Redesigning a minibinder for a DUF4105 domain protein

The target is a DUF4105 domain-containing protein from Enterobacteriaceae.

Target sequence: MGKHKKKNKEVIPGVYVYIWDFKIRPFAFGHASLKVINSGSQQVYISWWPMKDRYGKKRSKNIYFAYPERDQTHQDDVYLEEHQPDHTIFIPGKKTGEQGLNIIDIIKFWETLSLKSNGVQKSGPLLPWHTFKLNCSTVVFEALKAGGALTYASESRWLSIPWNPNSVKEFALSVKHNIEKARINDKQLAT

Starting minibinder: FKKVQETIDEYHEEIKDLEDELAEKLKNPESPENKKAIKDLKKDIKYTEKSEKQFLEEVDKQLQ

Co-folded model of the target and the binder:
């Protein structure tokens, strides 16, 4: 049985930002995650959750040890949130002659965070998970930043806001729109 | 709406914990270790208060 290379399937390098909205009816805190695609054979999924509770091991009510139990998948997030993302934002990757995020640097960022610590395999930041300061949304922001997102969304407000699914959505939309604007400008200059 | 109130309570507990830790560090404010900790705690309190404000604003929007 031969390998079918010709399916059509040139995968477009880039990131999919997935947003589950905060809602009060029914209540849902929300979530943010990132699917990172470099090529047909290289992609990662970034979705960070606190480790399961350990009896009395919290430093405080909002700080958990964040040792990964296993790699989180998109299907795991859909199951936990009980629906598909409310928003999906594609941000293209840099490629020959075209503006975009540095997808390799995003993957390296995540792989660096997944290195073992004291013989324990970790997936996610080296710091404890914190409901307000270091959570699913901050990891998505830091991953986008590693890919050069602040070059495209350089306003000072992005350096000081609290990160949650809505602010990640707003940031991702700004990055996407500014990449599109830069690509249009590049085409005009080439003519 | 019980989960909304629980979230508000979590914000207030975090702010209280940060304020208590700040008060402890302020007992010796000239220590180099405490000067850094005081700055970081004040920043964390401000972030947590801003995060609560954003949360409450979103709740208000959805109640319209």
């Amino acid at each position: 049985m031969g390998k079918h290379k010709k399916k059509n399937k040139e995968v477009i390098p880039g990131v999919y930002v997935y947003i589950w909205d905060f809602k009060i009816r029914p209540f849902a805190f929300g979530h943010a995650s990132l699917k990172v695609i470099n090529s047909g054979s290289q992609q990662v999924y970034i979705s960070w959750w606190p480790m399961k509770d350990r009896y009395g091991k919290k430093r405080s009510k909002n700080i958990y040890f964040a040792y990964p139990e296993r790699d989180q998948t998109h299907q795991d997030d859909v199951y936990l949130e009980e629906h598909q993302p409310d928003h999906t934002i594609f941000i293209p990757g840099k490629k020959t002659g075209e503006q975009g995020l540095n997808i390799i640097d995003i993957i390296k960022f995540w792989e660096t965070l997944s290195l073992k610590s004291n013989g324990v395999q970790k997936s996610g930041p080296l710091l404890p998970w914190h409901t307000f300061k270091l959570n699913c949304s901050t990891v998505v922001f830091e991953a986008l930043k590693a890919g050069g997102a602040l070059t495209y969304a350089s306003e000072s407000r992005w350096l000081s806001i609290p990160w949650n699914p809505n602010s990640v959505k707003e940031f991702a939309l700004s990055v996407k729109h500014n990449i599109e604007k830069a690509r249009i400008n590049d085409k005009q200059l080439a003519t | 709406f019980k989960k909304v109130q629980e979230t508000i309570d979590e914000y207030h507990e975090e702010i209280k914990d940060l304020e208590d830790e700040l008060a402890e560090k302020l007992k010796n404010p000239e220590s180099p270790e405490n000067k850094k900790a005081i700055k970081d705690l004040k920043k964390d309190i401000k972030y947590t208060e801003k995060s609560e404000k954003q949360f409450l604003e979103e709740v208000d929007k959805q109640l319209q």

All structures and binding outcomes here come from computer prediction, and none is measured.

What does V4H+E10I do to the starting design, the first baseline? Binder V4 rests against the target's I24 and F27, while E10 grazes target F132.

Result: The modelled interaction gets weaker, and the binder has no reliable placement. Polar histidine may suit that hydrophobic patch poorly, though either change could be responsible.

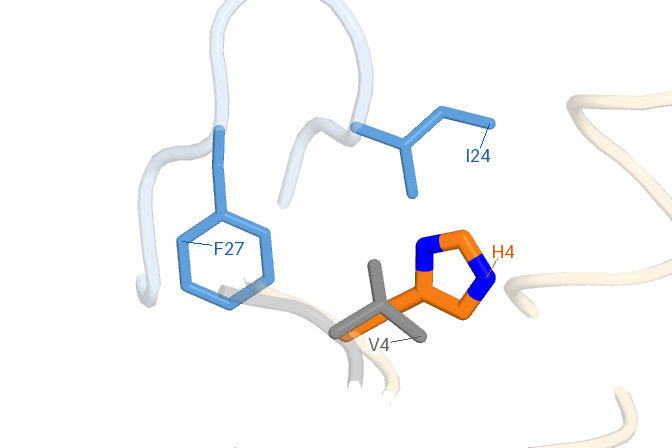
V4H near target I24 and F27, with the old side chain gray, the new one orange and target residues blue. Here and below, any dashes link polar atoms that lie close in one sampled model; only those that persist from model to model count as bonds in the text.

How does K3F+E13W+F55Y fare? Binder K3 lies against target F27 and F55 against target F22, while E13 has no regular partner.

Result: It scores below the baseline. The prediction settles on no clear arrangement, so contacts cannot explain the drop.

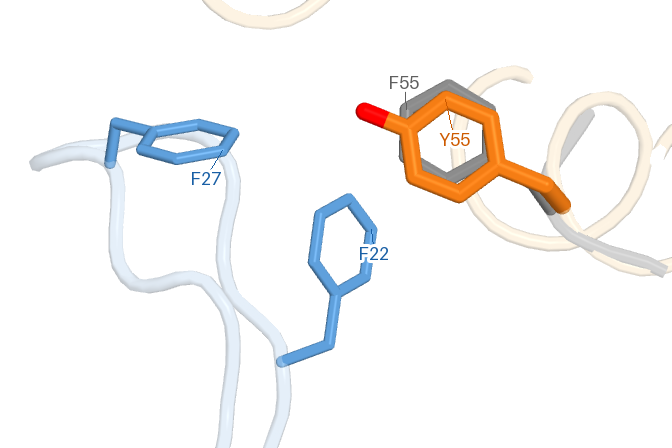
F55Y with target F22 and F27.

What about Y47I+T48G in the second helix? Binder Y47 skims the target loop from L159 to P162, and T48 brushes target F132.

Result: Predicted affinity is higher, and this becomes the baseline. I47 nestles against target S160, I161 and P162, while binder Y11 and E14 gain contact with target T131. Smaller side chains may let both helices sit closer.

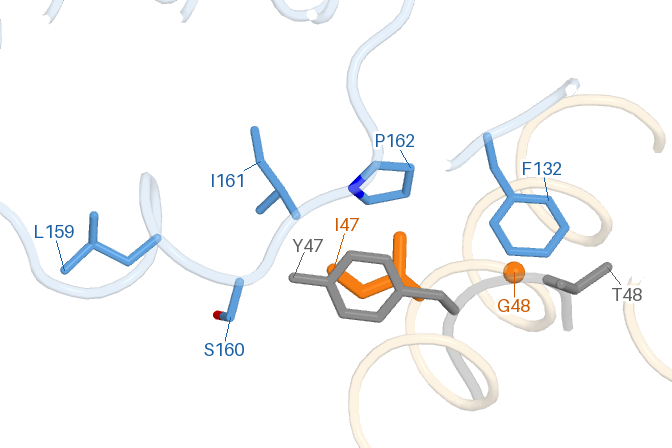
Y47I+T48G with target F132 and L159 to P162.

Does K3I+V4F matter? Both binder residues currently lean on target F27.

Result: The score is about level, so the baseline stays. Both replacements keep that contact, and F4 also reaches target I24, without evident benefit from the added hydrophobic bulk.

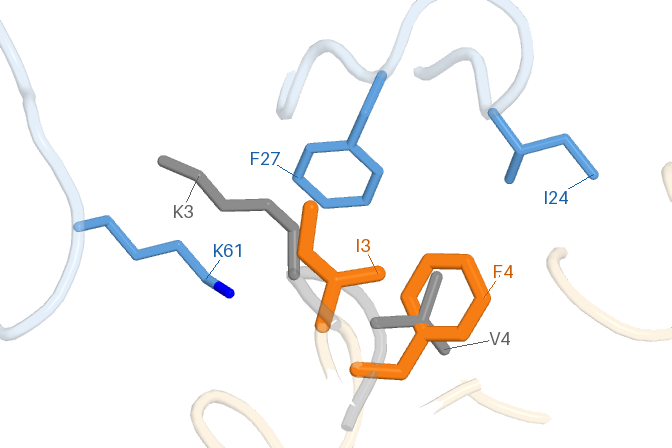
K3I+V4F with target I24 and F27.

What happens with T7V+E14D? Binder T7 only brushes target F27 and F29. E14 lies along target H130 to F132 and hydrogen bonds to T131, including its backbone.

Result: The modelled interaction gets stronger, and both changes are kept. V7 sits against target F29, D14 retains the T131 bonds, and binder K43 meets target S160. Valine plausibly suits the aromatic neighbor, and the shorter acid may hold the same bonds with less flexibility.

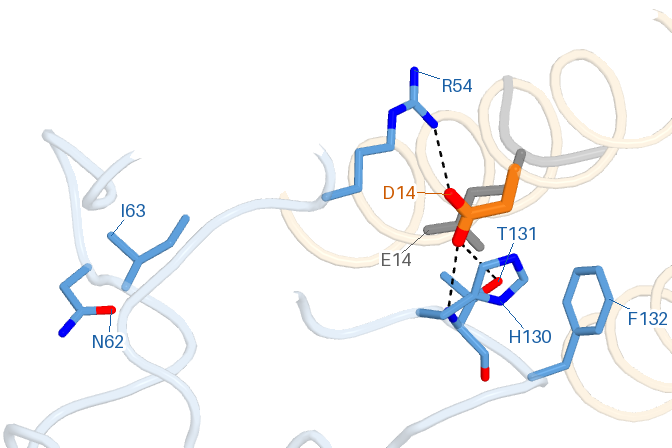
E14D with target H130, T131 and F132.

What is the effect of E10S+D14N+Q62W? Binder E10 grazes target W129 and T131, and D14 bonds to T131. Q62 rests against target F22 and I24 and hydrogen bonds to their backbone.

Result: The design scores far below the baseline and has no dependable bound position. Disturbing hydrogen bonds at both ends of the interface is a possible cause.

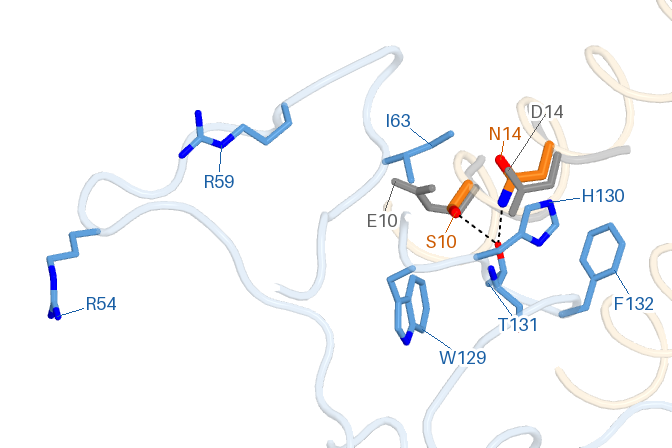
D14N+E10S with target W129, H130 and T131.

How about E13N+I47K? Binder E13 has no lasting partner, while I47 sits against target S160 and P162.

Result: The pair is computed to be unfavorable. K47 only skims that loop, and binder K43 loses its hold on target L159 and S160. A flexible, charged side chain probably fits here less snugly than isoleucine.

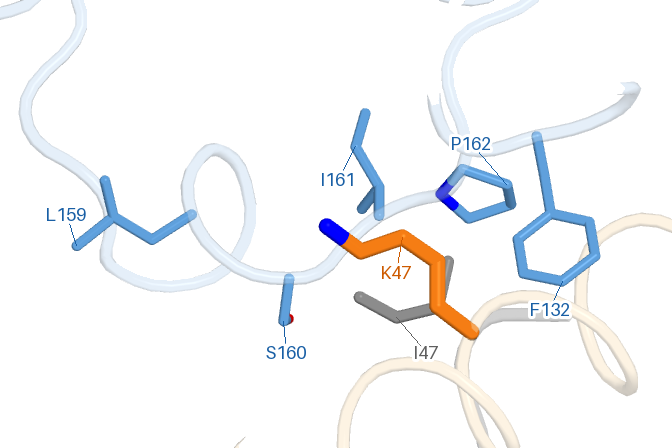
I47K with target S160, I161 and P162.

Where does E6D+D44Y+Q62N lead? Binder E6 makes no regular contact, D44 forms a salt bridge with target K133, and Q62 bonds to the target backbone at F22 and I24.

Result: Predicted affinity is lower. Y44 and N62 still touch their partners, but the salt bridge and backbone bonds vanish, and binder L63 leaves target I24. Tyrosine lacks the charge, and asparagine is probably too short.

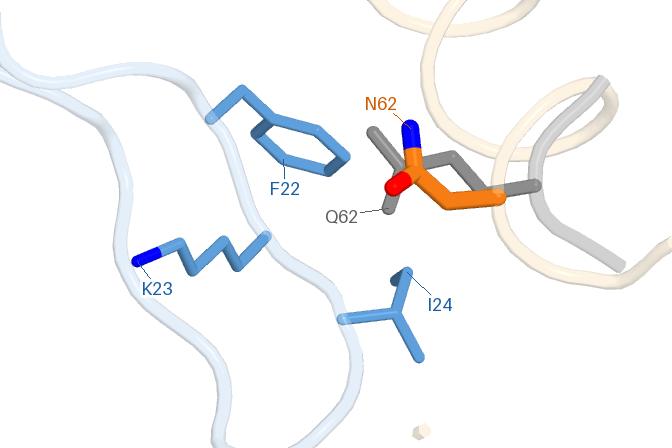
Q62N with target F22, K23 and I24.

What does D14N+D17E do? Binder D14 touches target H130 and bonds to T131, while D17 has no consistent partner.

Result: It is inferior by the score. N14 keeps a bond to target T131 but loses the one to its backbone, and a new bond from binder E10 to T131 does not compensate. A carboxylate may accept the backbone hydrogen bond better than an amide.

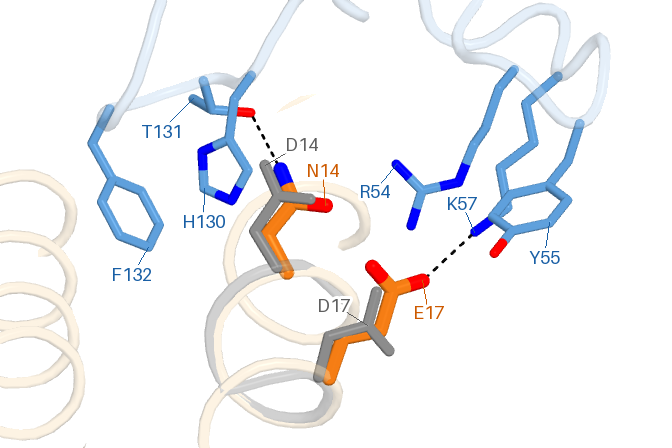
D14N+D17E with target R54, H130 and T131.

Does E19K+Q54S make a difference? Binder E19 has no regular target contact, and Q54 lightly touches target P162 and N164.

Result: The modelled interaction gets weaker. S54 merely brushes target N164, but so little changes that the contacts offer no firm explanation.

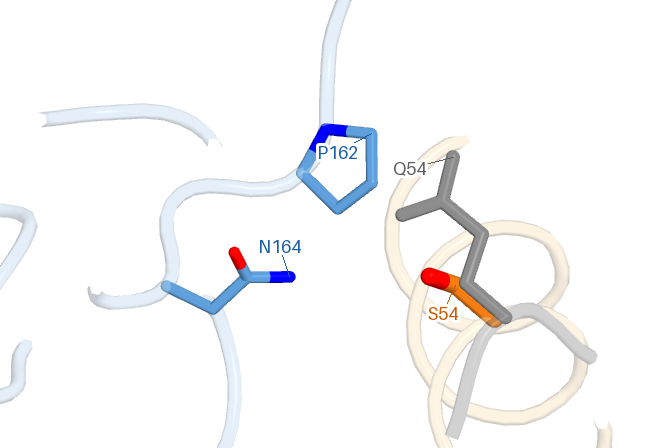
Q54S with target P162 and N164.

What comes of Y11T+G48I? Binder Y11 lies against target T131 and F132, and G48 just grazes F132.

Result: Predicted affinity is much lower, with no trustworthy placement of the binder. Losing the ring, adding bulk where glycine left room, or both may spoil the fit around target F132.

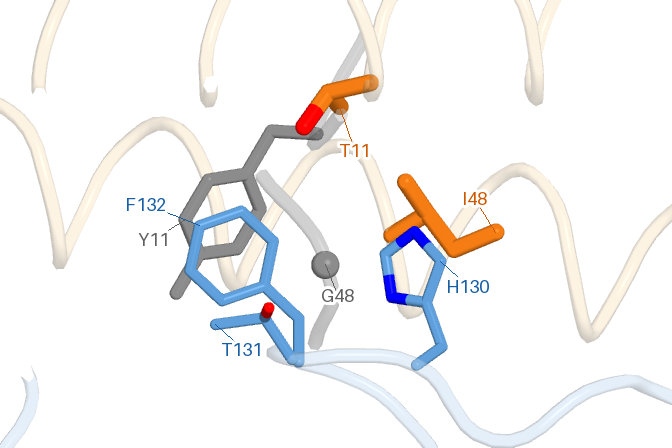
Y11T+G48I with target T131 and F132.

How does F1D+E10L+Q54I compare? All three binder residues make only glancing contacts: F1 with target R25, E10 with target W129 and T131, and Q54 with target P162 and N164.

Result: It scores above the baseline and replaces it. L10 settles against target W129 and I54 against target P162, while D1 has no lasting partner. Nonpolar side chains meeting these rings probably help, though their separate contributions are unknown.

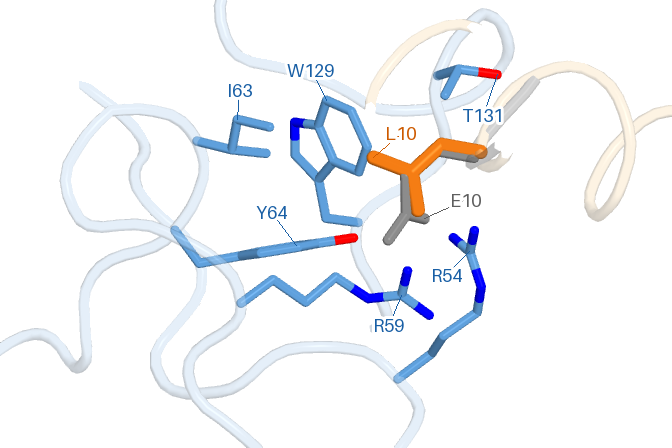
E10L with target W129 and T131.

What about L18Y+F55T? Binder L18 touches target F132 and K133, and F55 rests against target F22.

Result: The combination is computed to be unfavorable. Y18 also reaches target H130, but T55 hardly meets target F22, and binder Q62 no longer rests against it. Uncovering that aromatic ring probably outweighs the gains.

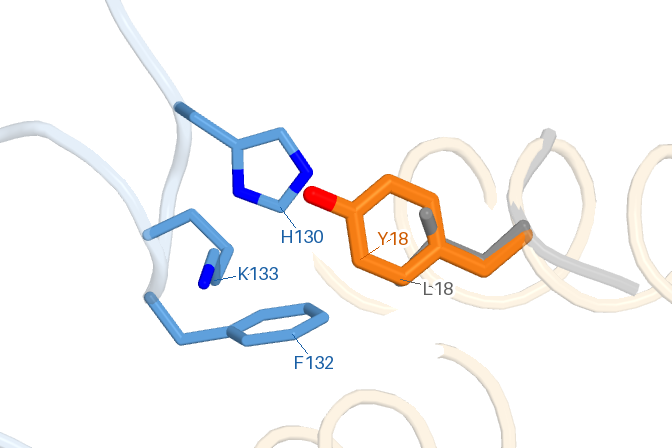
L18Y with target H130, F132 and K133.

What happens with I47W+Q62W? Binder I47 contacts target S160 and P162, and Q62 bonds to the target backbone at F22 and I24.

Result: The modelled interaction gets much weaker. Both tryptophans touch their target loops, but the backbone bonds at binder position 62 disappear. Binder L10, D14 and L63 also lose contacts, suggesting that the bulky rings unsettle the wider fit.

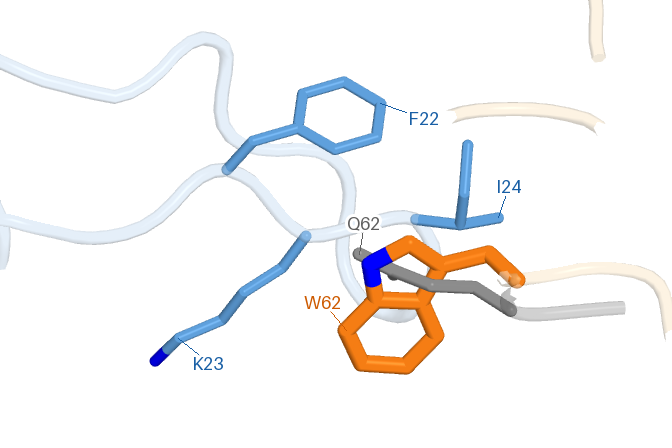
Q62W with target F22, K23 and I24.

How does Y11F+D14E fare? Binder Y11 touches target T131 and F132. D14 bonds to T131 and, in this baseline, forms a salt bridge with target R54.

Result: It is inferior by the score. F11 keeps tyrosine's contacts and E14 keeps the T131 bonds, but the salt bridge goes, and binder L10 slips from target W129 to T131. The longer acid may fit this spot less well.

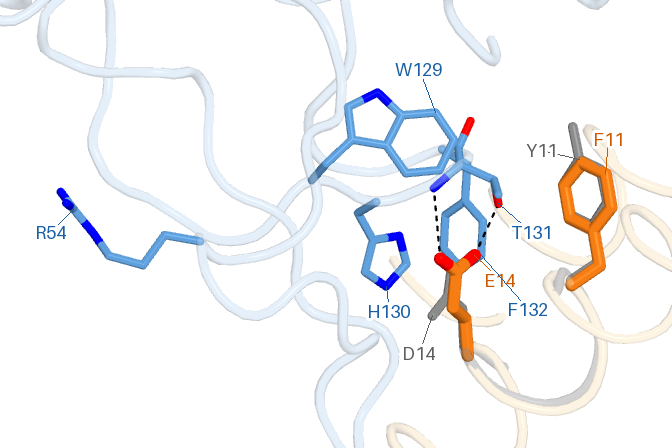
D14E+Y11F with target R54, T131 and F132.

And D14E+G48I? Binder D14 links target R54 and T131, while G48 lies at the edge of target F132.

Result: Predicted affinity is far lower. I48 presses against target F132, the binder shifts, and E14 trades target T131 and R54 for bonds to H130 and K133. Both designs with G48I fall steeply, which suggests crowding, although it is never tested alone.

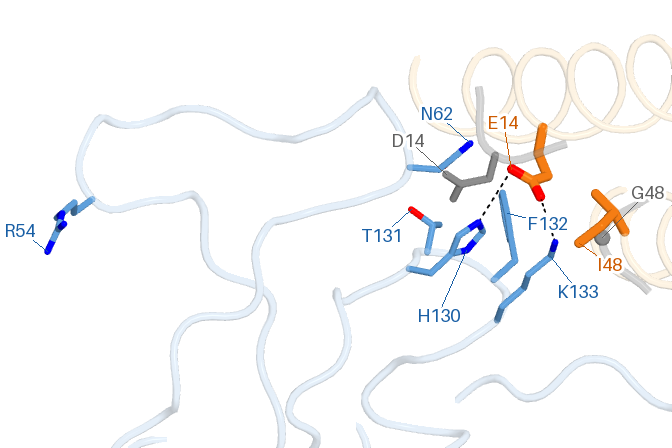
D14E+G48I with target T131, F132 and K133.

What does V4I+E13K+S51I bring? Binder V4 touches target F27, E13 now forms a salt bridge with target R54, and S51 sits against target P162.

Result: The design scores below the baseline. I4 moves to target I24, and both salt bridges to target R54 vanish, as might be expected with a lysine nearby. I51 adds contact with target F132 while binder Y11 loses it, perhaps through crowding.

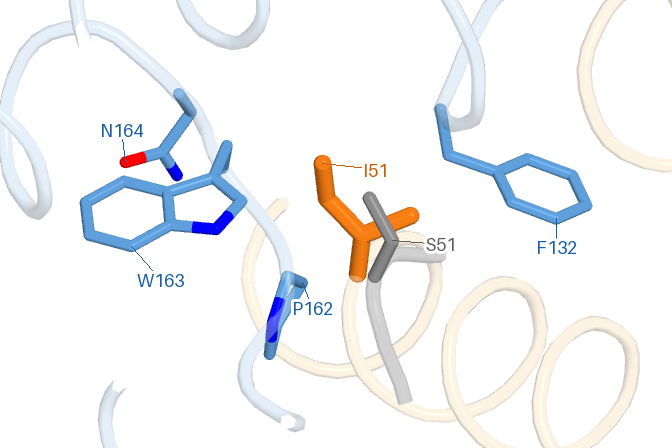
S51I with target F132 and P162.

What is the effect of L10Q+I47E+L63Q? Binder L10 touches target W129, I47 touches target S160 and P162, and L63 touches target I24.

Result: The modelled interaction gets weaker. The glutamines keep their partners, but E47 loses target P162 and binder D14 loses target R54, while binder D17 gains a salt bridge to target K61. Polar side chains probably cover these nonpolar surfaces less effectively.

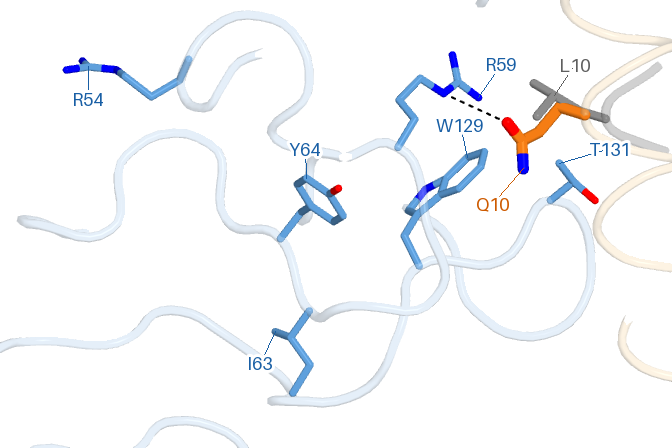
L10Q with target W129 and T131.

The best design overall carries F1D+T7V+E10L+E14D+Y47I+T48G+Q54I. It scores far above the start, with a confidently predicted interface.

Final sequence: DKKVQEVIDLYHEDIKDLEDELAEKLKNPESPENKKAIKDLKKDIKIGEKSEKIFLEEVDKQLQ

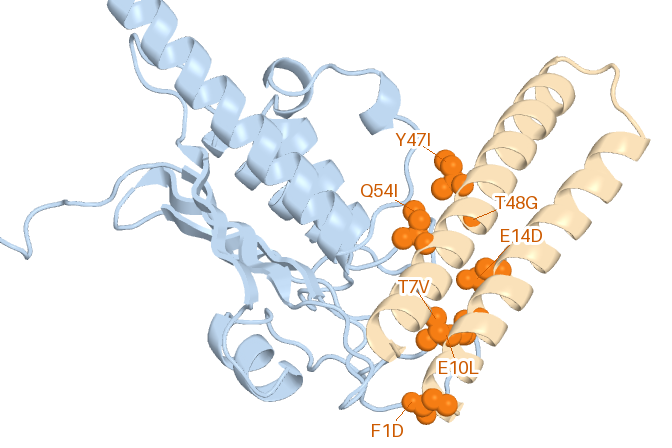
The final complex, with the target pale blue, the binder pale orange and the side chains that differ from the start as orange spheres.

Every round combines changes, so preferences at single positions are inferences. On the binder's first helix, the predictions favor valine at 7 against target F29, leucine at 10 against target W129, and an aromatic ring at 11 beside target T131 and F132. Position 14 does best with aspartate, which bonds to target T131 and joins binder E13 in pairing with target R54.

On the second helix, they favor isoleucines at 47 and 54 around target P162, glycine at 48, a small residue at 51, and an acid at 44 facing target K133. Binder F55 covers target F22, binder L63 meets target I24, and glutamine at 62 has the reach to bond to the backbone of both target residues.

The predictions argue against bulk at binder position 48, charged or very large side chains at 47, a positive charge at 13, and replacing D14 or Q62, even with close chemical relatives.